# Designing a nanobody against a viral tail protein

The target is a tail protein from a viral metagenome, or possibly one domain of it. The binding site is a patch of beta strands and neighbouring loops, and the binder is a nanobody of 125 residues.

Target sequence: MRDECMPSDEQSASAAILAADGWFHGITVITDGANAVTVDIYDNASAASGTKLIPTATITTSATDRIQTINPPKRIRVKNGIYASITCAGTVGYMVYHET

Starting nanobody: QVQLVESGGGLVQAGGSLRLACIASGRTSDIPLMAWFRQAPGKEREFVAAINWNSDVTYYGESVKGRFTISRDNAKNTVYLQMNRLKPEDTAVYFCAAAVDGITGLRQSRKWDFWGQGTQVTVSS

Residues are numbered sequentially along each chain, not by an antibody scheme. At the start, the nanobody's CDR3 loop lies along the target from Tyr83 to Val92 and also reaches target Ser12 and Ser14. All structures and outcomes here are computed rather than measured, and real binding may differ. Each mutant is made from the running best and compared with it, beginning with the starting nanobody.

1. If Asn52→Leu + Leu106→Phe go into the binder, is the complex predicted to be more or less stable? More stable. In CDR2, Leu52 settles against target Thr38, which the asparagine only grazed. In CDR3, Phe106 keeps the leucine's contacts with target Cys88 and Ala89, extends to Thr87 and adds a backbone hydrogen bond to Ala89. A few contacts lapse elsewhere, but better nonpolar coverage plausibly outweighs them. Neither change can be credited alone, and both enter the running best.

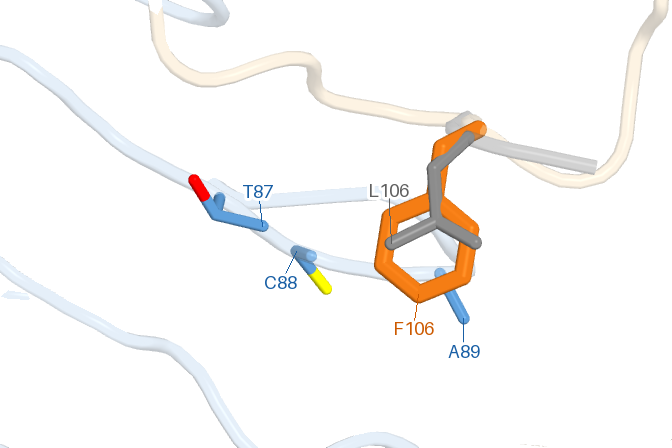
Leu106→Phe beside target Thr87, Cys88 and Ala89, with the old side chain gray, the new one orange and target residues blue. The close-ups each come from a single predicted structure, whose polar contacts are dashed; a bond that most other predictions lack is treated as absent in the text.

2. Is the target expected to be bound less tightly after Gly105→Asn + Arg107→Asp? No, about equally tightly. In CDR3, Asn105 keeps the backbone hydrogen bonds to target Cys88 and Gly90, and its side chain also bonds to the Gly90 backbone. Asp107 gives up the arginine's hydrogen bond to target Asn35 and its contact with Ala89. Gains and losses, here and elsewhere, may cancel. The running best stays as it is.

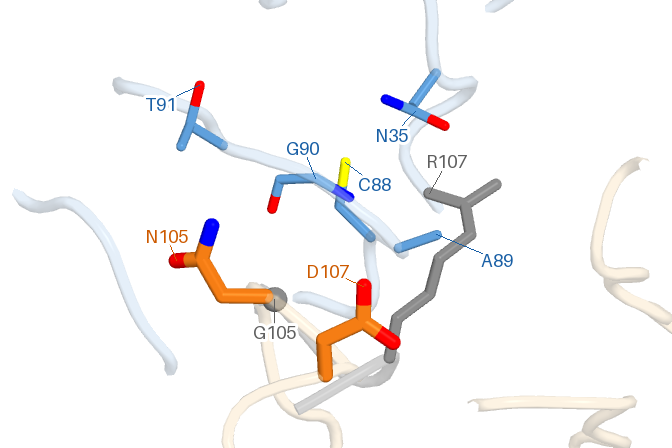
Gly105→Asn + Arg107→Asp near target Asn35, Cys88, Ala89 and Gly90.

3. Going by the prediction, would you keep the Gly105→Tyr + Phe106→Met mutant or drop it? Drop it; modelled binding suffers badly. The backbone hydrogen bonds remain, and Tyr105 rests against target Gly90 and Thr91, while Met106 loses the ring's contact with target Thr87. These modest differences hardly explain so large a decline, and either change could be responsible.

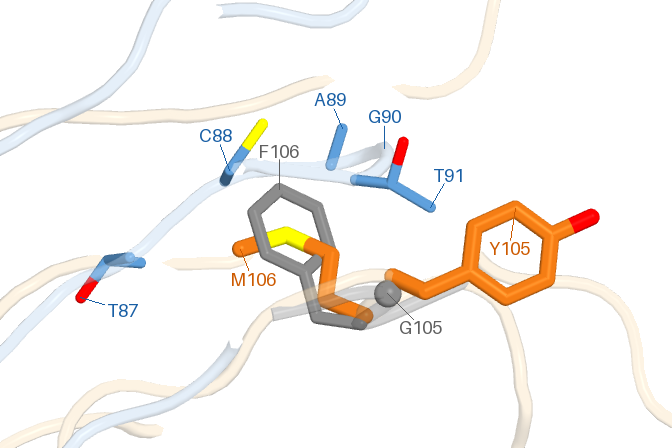
Gly105→Tyr + Phe106→Met beside target Thr87 through Thr91.

4. Could Val100→Lys + Thr104→Pro cost the binder some of its predicted grip? Yes, the grip loosens. Position 100 in CDR3 only brushes target Ala48 with either side chain. Pro104 keeps contact with target Val92 and gains Ala13, but loses Ile86 and the hydrogen bond to the Ser12 backbone. Proline has no hydrogen bond donor, which makes it the likelier cause, though the pair leaves this unproven. The mutant is dropped.

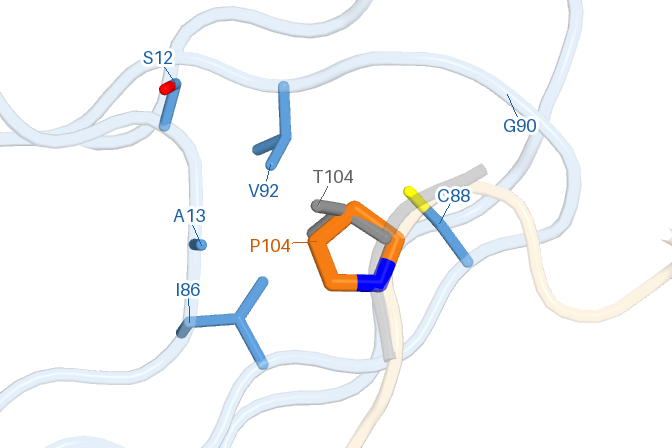
Thr104→Pro among target Ser12, Ala13, Ile86 and Val92.

5. Does modelled binding survive Asp101→Thr intact? Yes, and it improves. In CDR3, the aspartate hydrogen bonds to target Tyr83 and Ser85 and leans against Tyr83. Threonine does the same and also touches and bonds to target Ser14, although binder Arg107 loses its bond to target Asn35. A compact, neutral side chain is probably easier to bury among these uncharged residues than a carboxylate. Thr101 joins the running best.

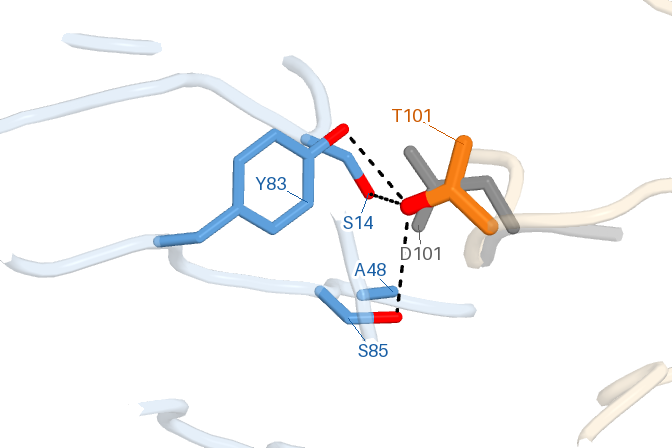
Asp101→Thr beside target Ser14, Tyr83 and Ser85.

6. With Gly102→Asn in the binder, is the computed complex more or less stable? Much less stable. This CDR3 glycine uses its backbone to hydrogen bond with target Ser14 and Ser85. Asparagine bonds through its side chain to target Ser85 and Thr87, but the backbone bond to Ser85 goes, and binder Thr101 loses target Ser14. The loop seems to need a close approach that a side chain disturbs, so Gly102 stays.

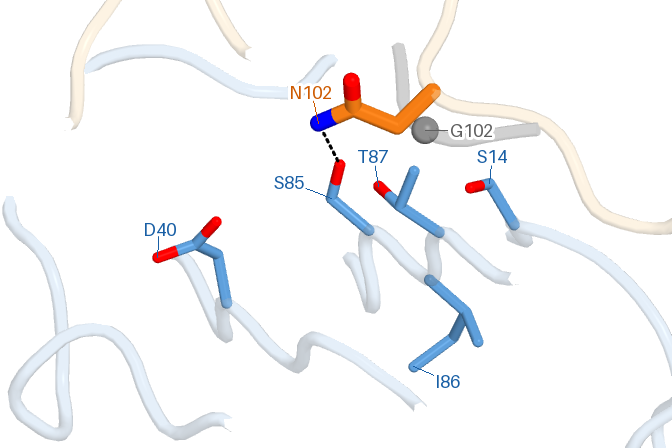
Gly102→Asn near target Ser14, Ser85 and Thr87.

7. Will the target be held less tightly in the model after Thr101→Ala? No, about as tightly. Alanine gives up the hydrogen bonds to target Ser14, Tyr83 and Ser85 and keeps only the contact with Tyr83. Those bonds apparently add little overall, perhaps because they replace bonds to water. Threonine's advantage over aspartate may therefore come mostly from shedding the charge. The running best keeps Thr101.

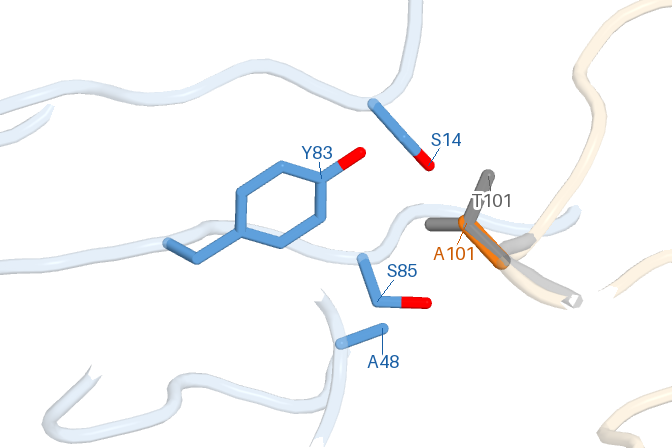
Thr101→Ala beside target Ser14, Tyr83 and Ser85.

8. Would you keep the Thr101→Phe mutant or drop it, judging by computed binding? Drop it; predicted binding suffers. The ring touches target Ser14 but loses Tyr83 and the threonine's hydrogen bonds, and binder Tyr59 leaves target Ala89. Since alanine manages without those bonds, bulk is the more likely problem.

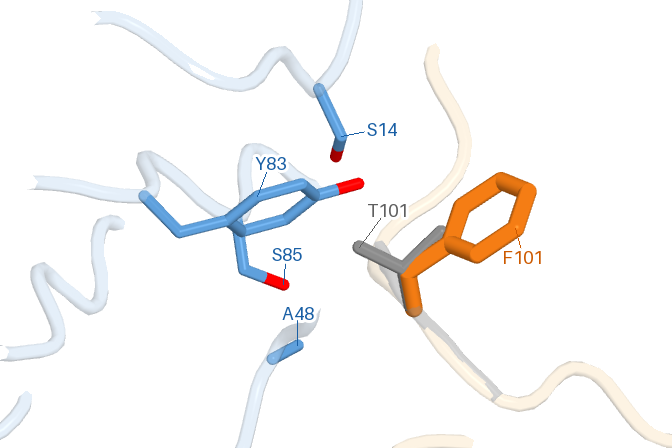
Thr101→Phe near target Ser14, Tyr83 and Ser85.

9. Could Thr104→Gly weaken the binder's modelled grip on the target? Yes, it loosens greatly. Threonine hydrogen bonds to the backbone of target Ser12 and nestles against Ile86 and Val92, whereas glycine only skims Ile86, Cys88 and Gly90. A hydroxyl paired with a methyl group seems well matched to this partly polar, partly greasy spot, and glycine may also make the loop floppier. Thr104 stays.

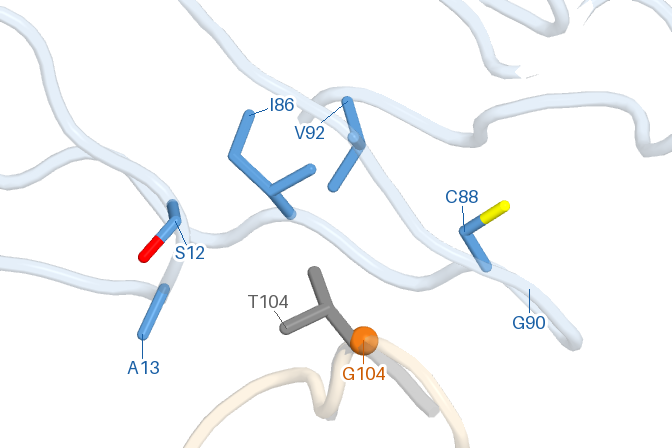
Thr104→Gly among target Ser12, Ile86, Cys88, Gly90 and Val92.

10. Does predicted binding come through Tyr59→Arg intact? No, it weakens. The CDR2 tyrosine lies against target Ala89, while arginine makes only a glancing contact with target Ala36. Binder Thr101 also loses its bond to target Ser85. A flexible, charged chain is probably a poor substitute for a ring on this uncharged surface, and Tyr59 is retained.

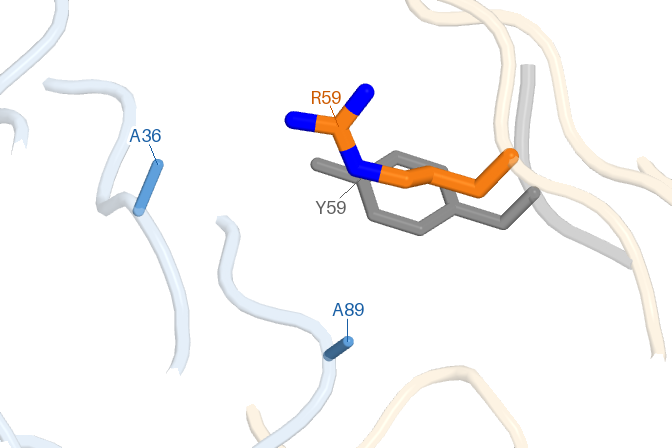
Tyr59→Arg near target Ala36 and Ala89.

11. If Phe106→Ala goes into the binder, should the modelled complex be more or less stable? Far less stable. The backbone hydrogen bond to target Cys88 survives, but the ring's coverage of Thr87, Cys88 and Ala89 disappears. New contacts from binder Tyr59 and Arg107 do not compensate. Backbone pairing here evidently needs the support of a large nonpolar side chain, so Phe106 stays.

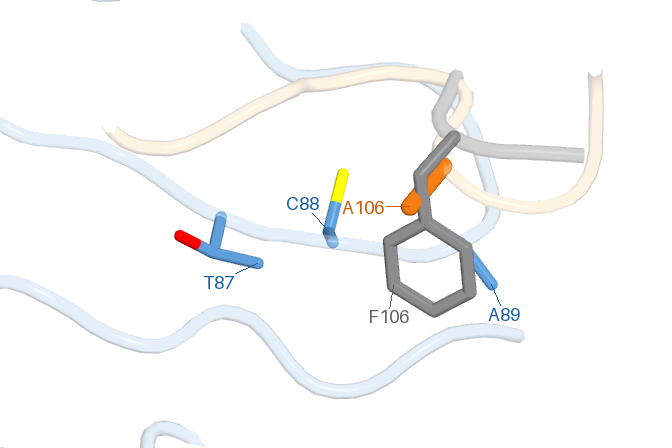
Phe106→Ala beside target Thr87, Cys88 and Ala89.

12. Is the target predicted to be bound less tightly after Thr101→Ser + Gly105→Ile? Yes, much less tightly. The binder can no longer be placed reliably, so new contacts cannot be read. Position 101 tolerates alanine, which casts suspicion on Ile105: its branched side chain could disturb the backbone bonds that glycine makes to target Cys88 and Gly90. Neither change is tested alone, and both are discarded.

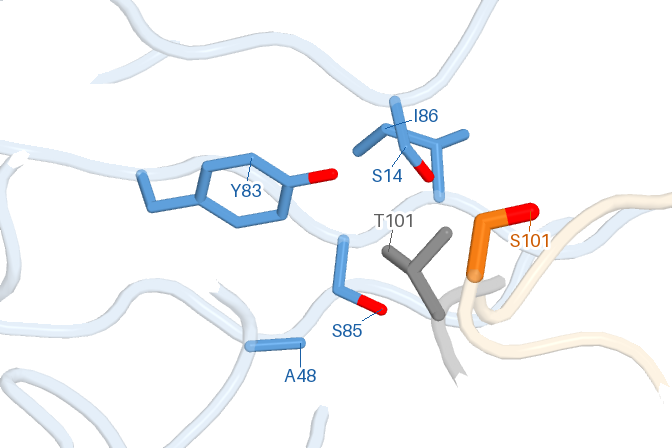
Thr101→Ser near target Ser14, Tyr83 and Ser85, with the mutant laid onto the earlier design's pose.

13. On the model's evidence, would you keep Phe106→Ser or drop it? Drop it; expected binding falls sharply. No dependable binding arrangement emerges. Serine is small and polar, and presumably cannot replace the ring over target Thr87, Cys88 and Ala89, in line with the alanine result.

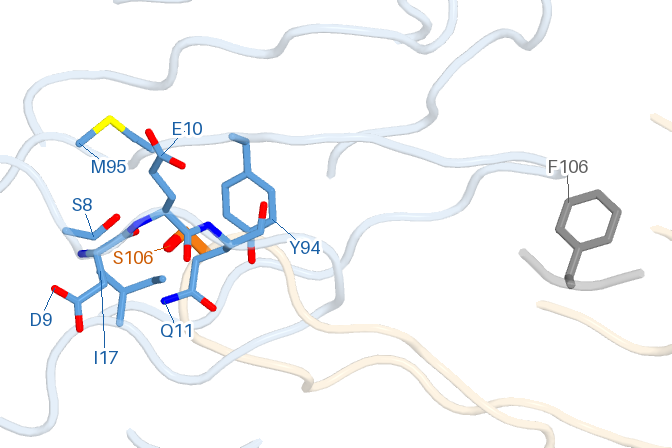
Phe106→Ser with the mutant laid onto the earlier design's pose, showing target Ser8 through Gln11, Ile17, Tyr94 and Met95.

14. Might Gly102→Val cost the binder some of its computed grip? Yes, a great deal. The position of the binder becomes uncertain, leaving no trustworthy contacts to compare with glycine's backbone bonds to target Ser14 and Ser85. Polar asparagine and nonpolar valine both fare badly, which suggests a need for glycine's small size or backbone freedom. Gly102 stays.

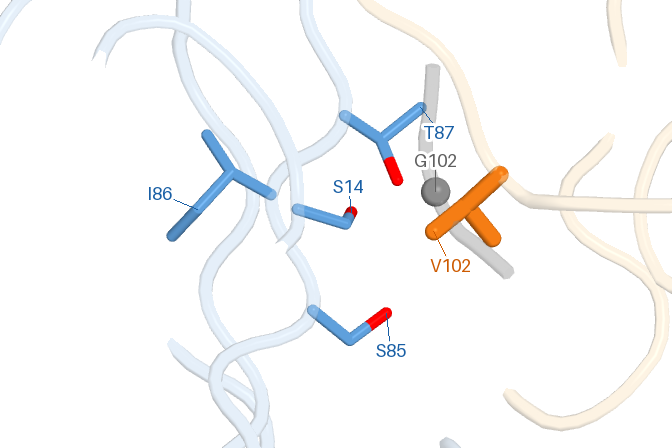
Gly102→Val beside target Ser14, Ser85, Ile86 and Thr87.

15. Does binding survive Phe106→Thr intact in the prediction? No, it weakens severely. The binder shifts to a different pose, in which Thr106 has no lasting contact with the target. Like alanine and serine, threonine is probably too small to anchor the loop over target Thr87, Cys88 and Ala89. The mutant is dropped.

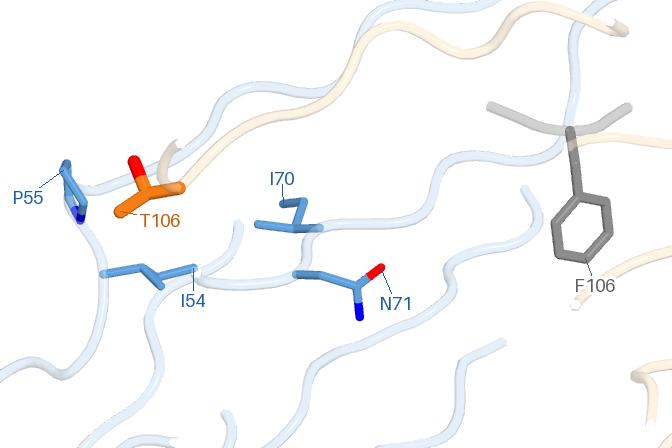
Phe106→Thr with the old binder laid onto the new pose, showing target Ile54, Pro55, Ile70 and Asn71.

16. If Pro32→Tyr goes into the binder, is the complex expected to be more or less stable? More stable. The CDR1 proline makes no consistent contact with the target. Tyrosine reaches target Asp40, Tyr42, Ala48 and Ser85 and hydrogen bonds to Asp40, so a ring with a polar tip appears to suit this mixed patch. Binder Tyr59 also trades target Ala89 for Thr87 and a hydrogen bond to Thr38, while binder Arg107 takes up contact with Ala89. Tyr32 joins the running best.

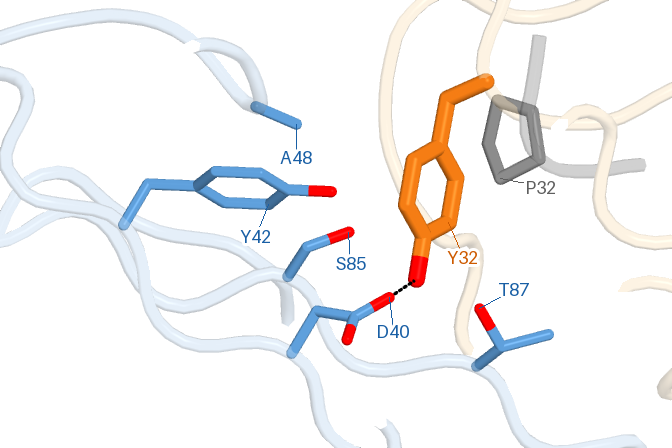
Pro32→Tyr among target Asp40, Tyr42, Ala48 and Ser85.

17. Will the target be bound less tightly, as modelled, after Tyr59→Ala? Yes, less tightly. Alanine loses both the hydrogen bond to target Thr38 and the contact with Thr87, and finds no steady partner. Together with the arginine mutant, this suggests that the tyrosine's reach and flat ring are useful here. Tyr59 stays.

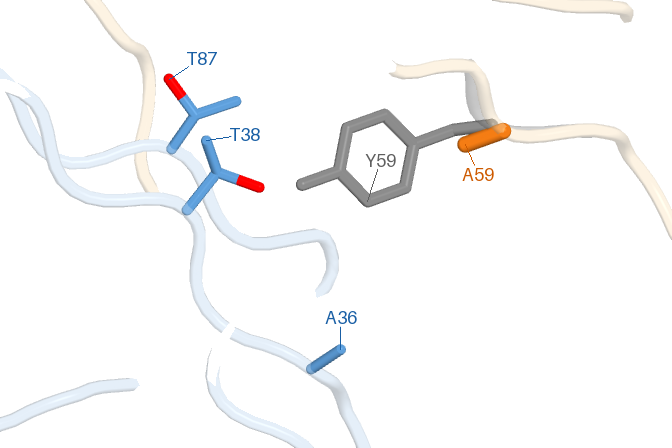
Tyr59→Ala near target Ala36, Thr38 and Thr87.

The best design overall is mutant 16, which differs from the start by Pro32→Tyr + Asn52→Leu + Asp101→Thr + Leu106→Phe. It is predicted to bind far better than the starting nanobody, and its interface is modelled with confidence.

Final nanobody: QVQLVESGGGLVQAGGSLRLACIASGRTSDIYLMAWFRQAPGKEREFVAAILWNSDVTYYGESVKGRFTISRDNAKNTVYLQMNRLKPEDTAVYFCAAAVTGITGFRQSRKWDFWGQGTQVTVSS

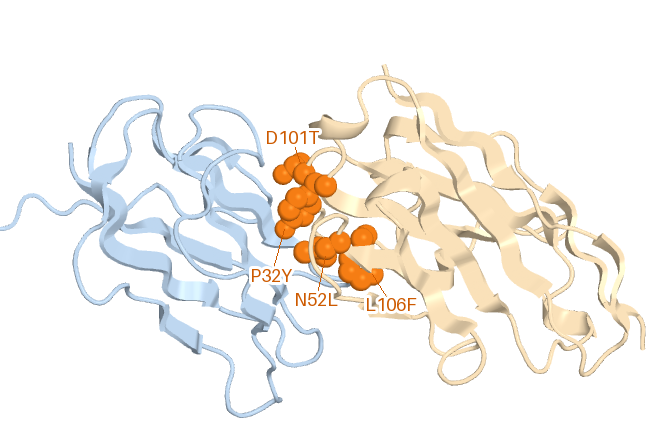
The whole final complex, with the target pale blue, the binder pale orange and the side chains that differ from the start as orange spheres.

For this target, the predictions favor a CDR3 that pairs backbone to backbone, through binder Ile103, Gly105 and Phe106, with target Ile86, Cys88 and Gly90. Around that pairing, they favor glycine at binder position 102, threonine at 104 to bridge target Ser12, Ile86 and Val92, and a large nonpolar ring at 106 over target Thr87 to Ala89. Binder position 101 does best with a small, neutral residue such as threonine or alanine. Outside CDR3, tyrosines at binder positions 32 and 59 extend the interface to target Asp40 and Thr38, respectively. Leu52 is retained, but its own contribution is untested.

The predictions argue against adding a side chain at binder position 102, shrinking 104 or 106, putting aspartate or a bulky ring at 101, and replacing Tyr59 with arginine or alanine. Bulky residues at 105 deserve caution, although they appear only alongside other changes, and asparagine is tolerated there in one such pair.